Reading a nanobody interface on a Kyrpidia Fic protein

The surface this nanobody covers is mostly helical, with aliphatic and aromatic side chains interspersed with polar ones and a few loop residues alongside. It belongs to the target, the filamentation induced by cAMP protein Fic from Kyrpidia, possibly a single domain of it. All structures and outcomes here are model predictions, and none comes from an experiment.

Target sequence: MKQAELDEWAKELAPELGESPARTRELVQAVYDGLARYNALESFPAETIRTTIRCHLKAFWPRFRTASGPGGRSISR

Starting nanobody: QVQLQESGGGLVQAGDSLRLSCAASGRTSGINFLGWFRQAPGKEREFVAASVGSPNYADSVKGRFTISRNNAKNTVYLQMNSLKPEDTAVYYCVAIEFTGDSSSGTISVTFYWGQGTQVTVSS

Modelled complex:
């Protein structure tokens, strides 16, 4: 999966996260950069990269948005 | 935070099978990716298989290796069939965790690695 493909894919993912396309694009970029740090982008099939990002963001982001922490803001509580 | 313990490596002959196990312990509730990388002598680490959503495989092992997961035990298994000398490597269990700061809206990705288990396939 290449950097140039992230814009279109983030638009597809945004409804699943309940976020704007712009915000989703930032989240996807952060995960993509994290995977690149471990050379995973060269080793992973493109489908594996997309599945990793999708599954983690879908499981993580709703809990992260509502979690309390230092300076955190709840959205739906 | 997360500890990974591999087992099941060894010395086998070409055509044999092995089954690797990786048990995750510690704070595991946020772990969706559990999988395997390997590193042969003089080579870079390469992806082998992962349990994240549906099973995912590198092209070099498709049809020969099968990953499975027991969520109750936080354990992933790699069944390696029809082993070849080219499969000789140290096999590492890997977990991926997302962490973040809700005040800034940032996300961090952290890889956790096991210590590795040696698989040697002789001809």
């Amino acid at each position: 999966m290449k950097q140039a493909e992230l814009d279109e894919w983030a638009k597809e993912l945004a409804p699943e996260l309940g976020e704007s396309p712009a915000r989703t694009r930032e989240l996807v970029q952060a995960v993509y950069d994290g995977l690149a740090r471990y050379n995973a982008l060269e080793s992973f099939p493109a489908e594996t990269i997309r599945t990793t990002i999708r599954c983690h963001l879908k499981a993580f982001w709703p809990r992260f948005r509502t979690a309390s922490g230092p300076g955190g803001r709840s959205i739906s509580r | 935070q997360v500890q990974l313990q591999e087992s099941g490596g060894g010395l086998v002959q070409a055509g044999d099978s092995l089954r690797l196990s990786c048990a995750a312990s510690g704070r595991t509730s946020g772990i969706n990716f559990l999988g395997w990388f390997r590193q042969a002598p003089g080579k870079e680490r390469e992806f082998v298989a992962a349990s994240v959503g549906s099973p995912n495989y590198a092209d070099s092992v498709k049809g020969r290796f099968t990953i499975s997961r027991n969520n109750a035990k936080n354990t992933v298994y790699l069944q390696m069939n029809s082993l070849k000398p080219e499969d000789t490597a140290v096999y590492y269990c890997v977990a991926i965790e997302f962490t973040g700061d809700s005040s800034s809206g940032t996300i961090s990705v952290t890889f956790y690695w096991g210590q590795g288990t040696q698989v040697t396939v002789s001809s």

Numbering runs sequentially along each chain rather than by an antibody scheme. Mutations are always in the binder, and each design is made from and compared with the current lead, initially the starting nanobody.

Q: What does G105F do in CDR3?

A: It is predicted to be neutral, and the current lead stays. Glycine makes a backbone hydrogen bond to target R23, whereas phenylalanine packs against that residue. Nearby, binder I107 gains target A30 and V31, while binder V109 loses V31 and gains a backbone bond to target Y38. These exchanges seem to balance.

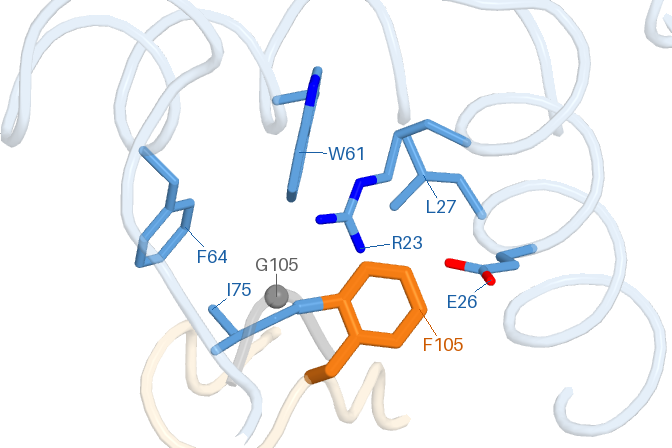
G105F near target R23, E26 and L27, with the old side chain gray, the new one orange and target residues blue. In every panel, a dashed line is a polar contact in that particular model; some don't hold up in repeat predictions, and the text doesn't count them.

Q: What about I96L with F111Y, both in CDR3?

A: Predicted affinity falls sharply. In the current lead, I96 has a backbone hydrogen bond to target H56, and F111 rests against target L35, Y38 and A40. The variant cannot be placed reliably, so we cannot tell whether the shifted branch, the added hydroxyl or both are responsible.

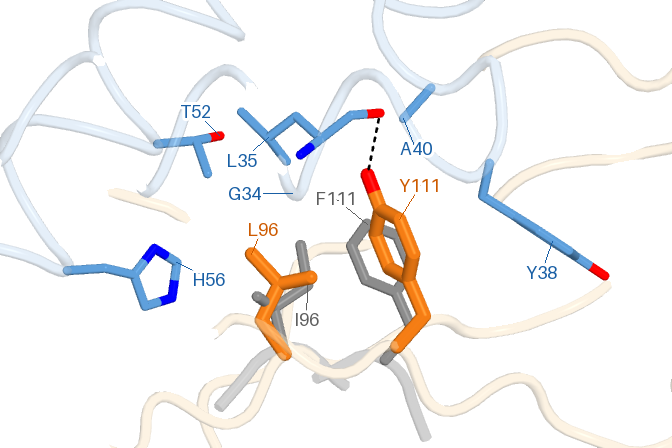
I96L and F111Y with target L35, Y38, A40 and H56.

Q: How does N56F fare in CDR2?

A: It is a large predicted loss. The asparagine lies against target T48, and with phenylalanine the model finds no dependable binding arrangement. A bulky, wholly nonpolar ring may be a poor partner for this polar patch.

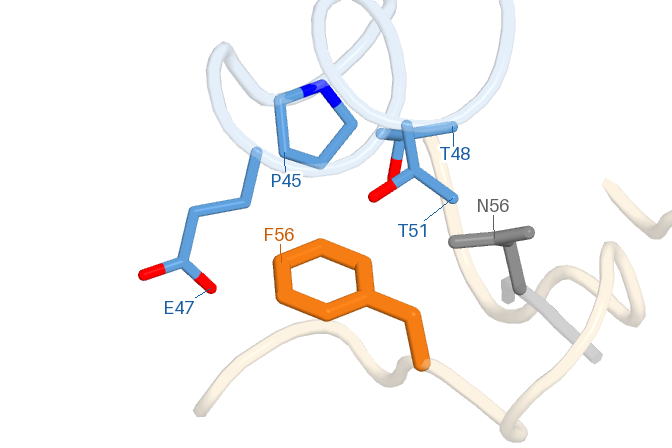
N56F beside target E47, T48 and T51.

Q: Suppose we combine F33L in CDR1 with F98R in CDR3?

A: This design is much less likely to bind, by the model, and its placement is uncertain. Binder F33 ordinarily contacts target F44 and H56, while F98 sits among target V31, H56, L57 and F60. Burying arginine's charge there could be costly, but so could removing the ring at 33.

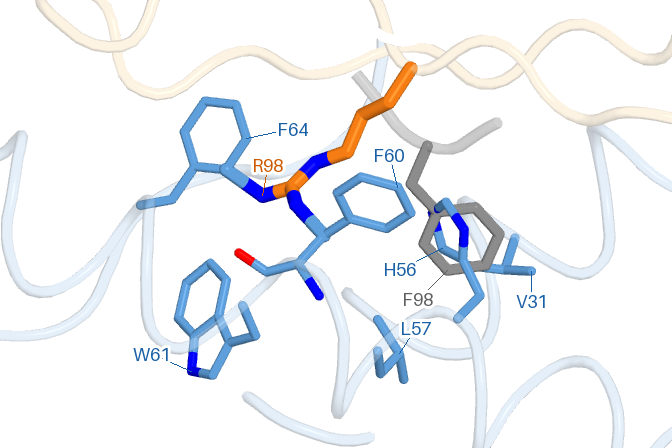
F98R among target V31, H56, L57 and F60.

Q: What follows from T106W and I107V in CDR3?

A: The pair is inferior by the score. T106 only grazes target F64, whereas I107 packs against target L27, F60 and W61. Valine might underfill that hydrophobic patch, or tryptophan might crowd the loop. Without a trustworthy model of the complex, both remain guesses.

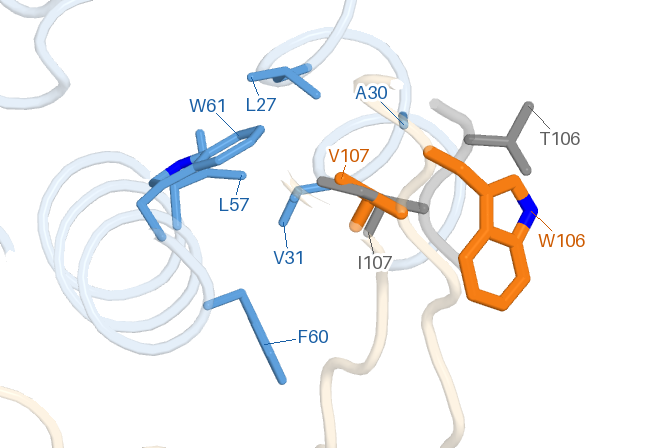
T106W and I107V near target L27, F60 and W61.

Q: And D101T with T110D, also in CDR3?

A: Predicted affinity falls. D101 merely brushes target F64, and T110 does the same to target Y38. Together the mutations move a negative charge along the loop and leave the binding arrangement unresolved. Such faint starting contacts do not explain the loss.

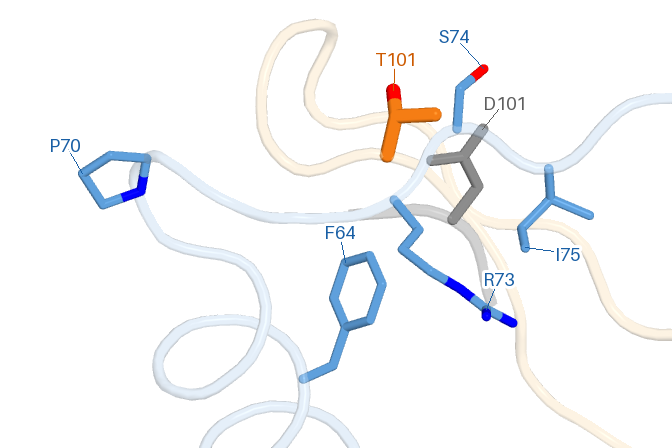
D101T near target F64, R73 and S74.

Q: What happens with F111L alone?

A: Predicted affinity is essentially unchanged, so the current lead remains. Leucine keeps contact with target Y38 but gives up phenylalanine's contacts with target L35 and A40. An aromatic ring appears dispensable here when a hydrophobic side chain still meets Y38.

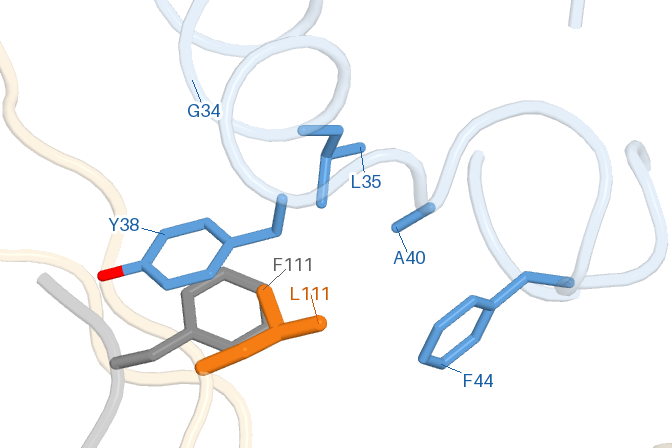
F111L beside target L35, Y38 and A40.

Q: What if V109W accompanies F111L in CDR3?

A: The combination is predicted to be strongly deleterious, with no reliable placement. V109 normally lies against target V31 and G34 and makes a backbone hydrogen bond to target R37. Since F111L alone is neutral, suspicion falls on tryptophan, which may be too large for a spot so close to the helix.

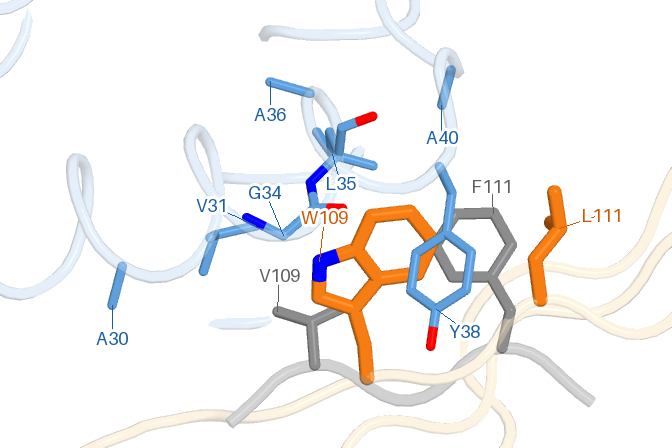
V109W and F111L with target V31, G34, L35 and Y38.

Q: How do F98M and T106R fare together in CDR3?

A: Predicted affinity rises, and this design becomes the current lead. Methionine keeps phenylalanine's partners, target V31, H56, L57 and F60. Arginine has no persistent contact, where threonine grazed target F64. Elsewhere, binder N32 gains packing with target C55, binder I96 with target H56, and binder F47 adds a backbone bond to target S43. Flexible methionine may let the interface settle closer, though neither mutation can be credited separately.

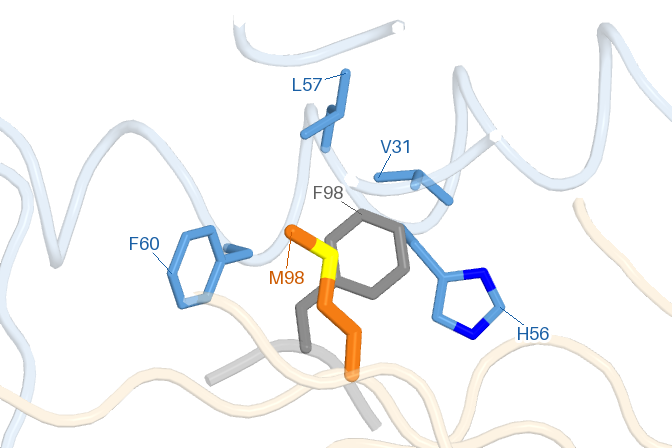
F98M among target V31, H56, L57 and F60.

Q: What comes of N32S in CDR1 with G53M in CDR2?

A: The model predicts a large loss and cannot settle on a complex. N32 contacts target C55 and H56, with a backbone hydrogen bond to the latter, and G53 just reaches C55. Serine may cover too little of this helix, or methionine may need room that glycine leaves unavailable.

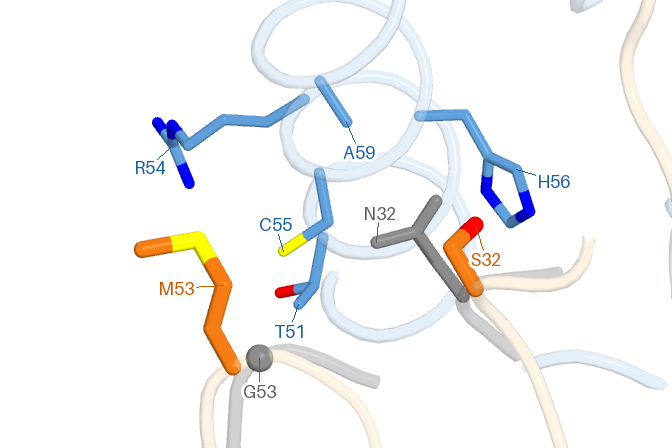
N32S and G53M laid onto the earlier design's pose, near target C55, H56 and A59.

Q: What does D101T do when paired with T110I?

A: This design is far inferior by the score. T101 skims target F64 and S74, where aspartate had no lasting contact, and I110 skims target Y38 just as threonine did. Binder N32 loses target C55, and binder I96 loses target F44. These small changes hardly explain the size of the drop. D101T appears in two predicted losses, but never alone.

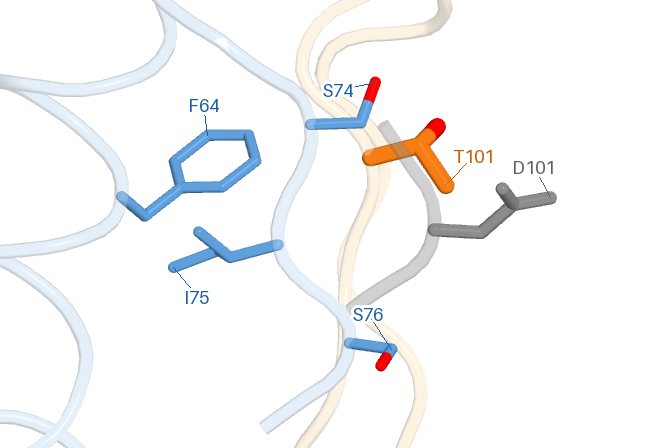
D101T near target F64, S74 and I75.

Q: How about N56H in CDR2?

A: It is predicted to be neutral and is not carried forward. In the current lead, asparagine packs against and hydrogen-bonds to target T48. Histidine does both and also reaches target E47 and T51. Set beside the phenylalanine result on the starting design, this suggests that a ring is tolerated if it can still hydrogen-bond.

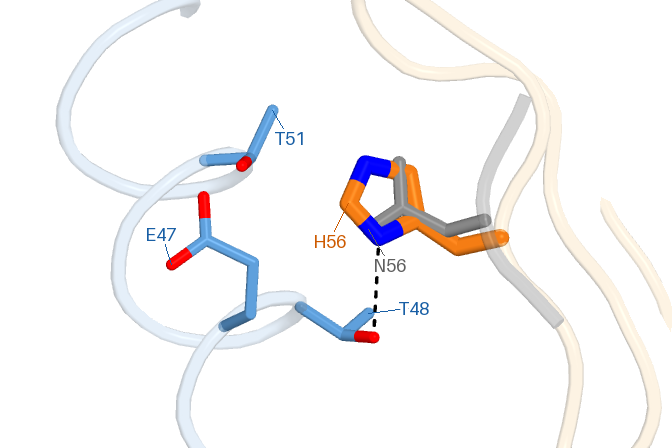
Binder mutation N56H beside target E47, T48 and T51.

Q: What do R27Q in CDR1 and S102L in CDR3 bring?

A: There is no appreciable predicted gain or loss, and the current lead stands. Binder position 27 has no stable target contact with either side chain. Leucine at 102 packs against target F64, which serine did not steadily touch, but binder I96 loses target F44. A new contact need not improve the whole.

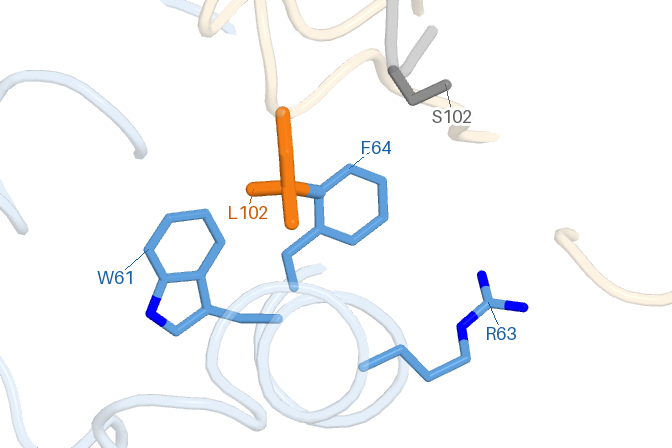
S102L near target W61, R63 and F64, with the old binder laid onto the new pose.

Q: What happens when I96L joins F111L?

A: The design is less likely to bind, by the model. L96 still touches target H56 and gains target L35, but loses isoleucine's packing with target F44 and its backbone bond to H56. L111 again keeps only target Y38, while binder V109 gains a backbone bond to target R37. F111L was neutral on the starting design, so I96L is the likelier cause, perhaps because its different branching shifts the loop.

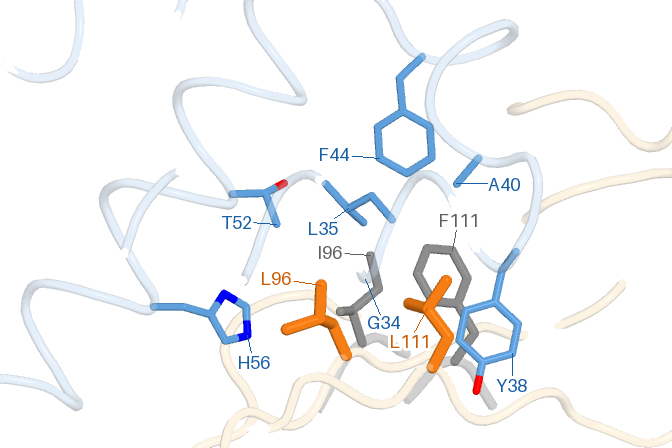
I96L and F111L with target L35, Y38, F44 and H56.

Q: And F33Y in CDR1 with S103G in CDR3?

A: Predicted affinity falls steeply, and no convincing complex emerges. F33 sits against target F44 and T52, while S103 has no regular target partner. Tyrosine's hydroxyl may fit poorly there, or glycine may loosen CDR3; the pair does not distinguish these explanations.

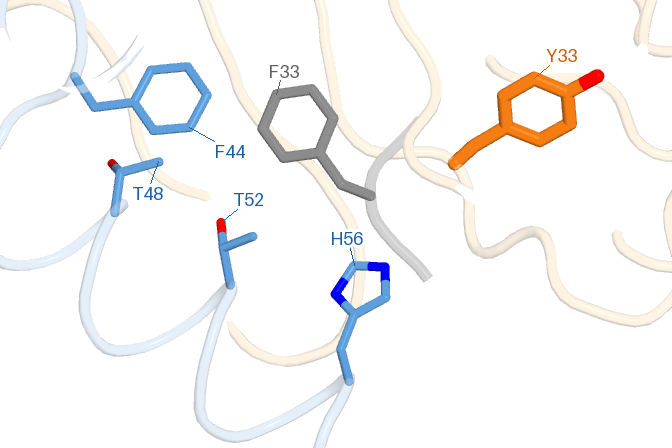
F33Y laid onto the earlier design's pose, near target F44, T52 and H56.

Q: What is the effect of N32L in CDR1 with F111M in CDR3?

A: The pair is predicted to be beneficial and becomes the current lead. Leucine keeps target C55 and H56, trading asparagine's backbone bond for packing against target F60. Methionine keeps target Y38 and exchanges target L35 and A40 for F44. Binder M98 gains target F64, binder S102 forms a backbone bond to target S68, and binder I107 shifts from target F60 to W61, while binder F47 loses its bond to target S43. Better hydrophobic fit is plausible, but the credit belongs to the pair.

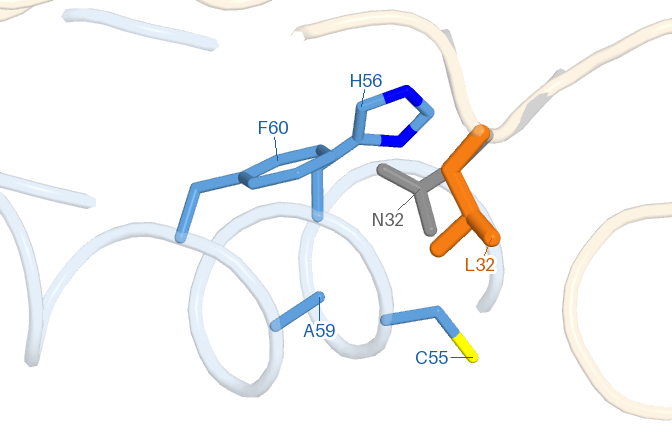
N32L beside target C55, H56, A59 and F60.

Q: What does M111K do?

A: It is a large predicted loss. Lysine keeps target Y38, packs against target L35 and forms hydrogen bonds with both, but loses target F44. Binder I96 also loses F44, and the bond from binder S102 to target S68 disappears. Compared with phenylalanine, leucine and methionine, lysine probably pays a price for shedding water from its charge that the new bonds cannot repay.

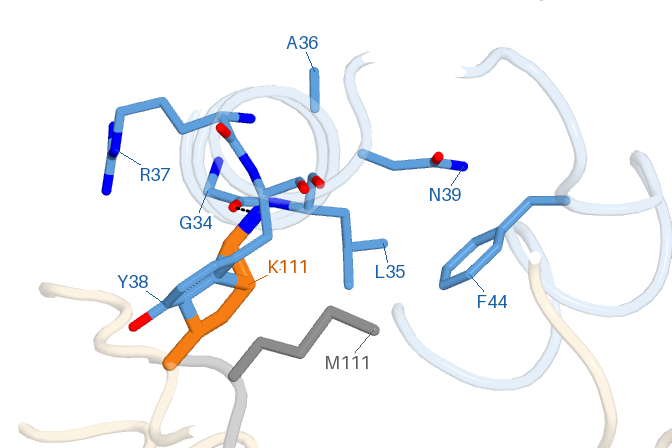
M111K near target L35, Y38 and F44.

Q: How does G100Y fare in CDR3?

A: It is superior by the score and becomes the current lead. Glycine scarcely reaches target F64, whereas tyrosine packs against target W61 and F64 and hydrogen-bonds to target S68. Binder S102 loses its own bond to S68, and binder I107 loses target A30 and F64. Tyrosine seems to outweigh those losses by offering a ring to the aromatic patch and a polar group to its edge.

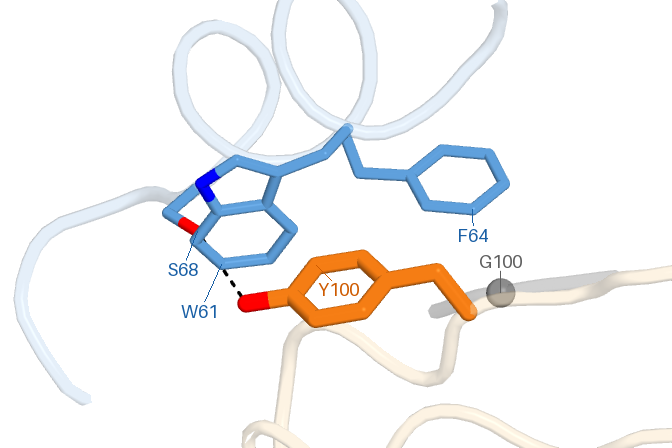
G100Y with target W61, F64 and S68.

The best design overall carries N32L, F98M, G100Y, T106R and F111M. It is far superior to the start by the score, and its interface is modelled with confidence.

Final nanobody: QVQLQESGGGLVQAGDSLRLSCAASGRTSGILFLGWFRQAPGKEREFVAASVGSPNYADSVKGRFTISRNNAKNTVYLQMNSLKPEDTAVYYCVAIEMTYDSSSGRISVTMYWGQGTQVTVSS

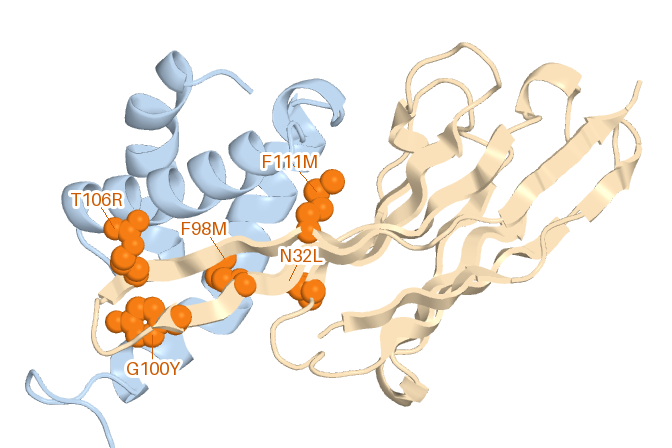
The whole final complex, with the target pale blue, the binder pale orange and side chains that differ from the start as orange spheres.

What does this target want from a binder? The predictions favor broad hydrophobic coverage around target H56. Binder L32 covers target C55, H56 and F60; M98 lies among target V31, H56, L57, F60 and F64; and binder F33 and I96 each pack against target F44 and make a backbone bond to H56. Binder F37, F47 and V52, never varied, extend the coverage over the target stretch from S43 to C55.

Along CDR3, the predictions favor tyrosine at 100, which shares target W61 with binder I107, a compact valine at 109 against target V31 and G34, and an uncharged hydrophobic residue at 111 against target Y38. Binder position 56 appears to need a hydrogen-bonding side chain, asparagine or histidine, for target T48.

The clearest things to avoid, by the model, are phenylalanine at binder position 56 and lysine at 111, followed by tryptophan at 109 and leucine at 96. Arginine at 98 and changes at 33, 53, 101, 107 or 110 deserve caution, although their predicted losses all come from paired mutations.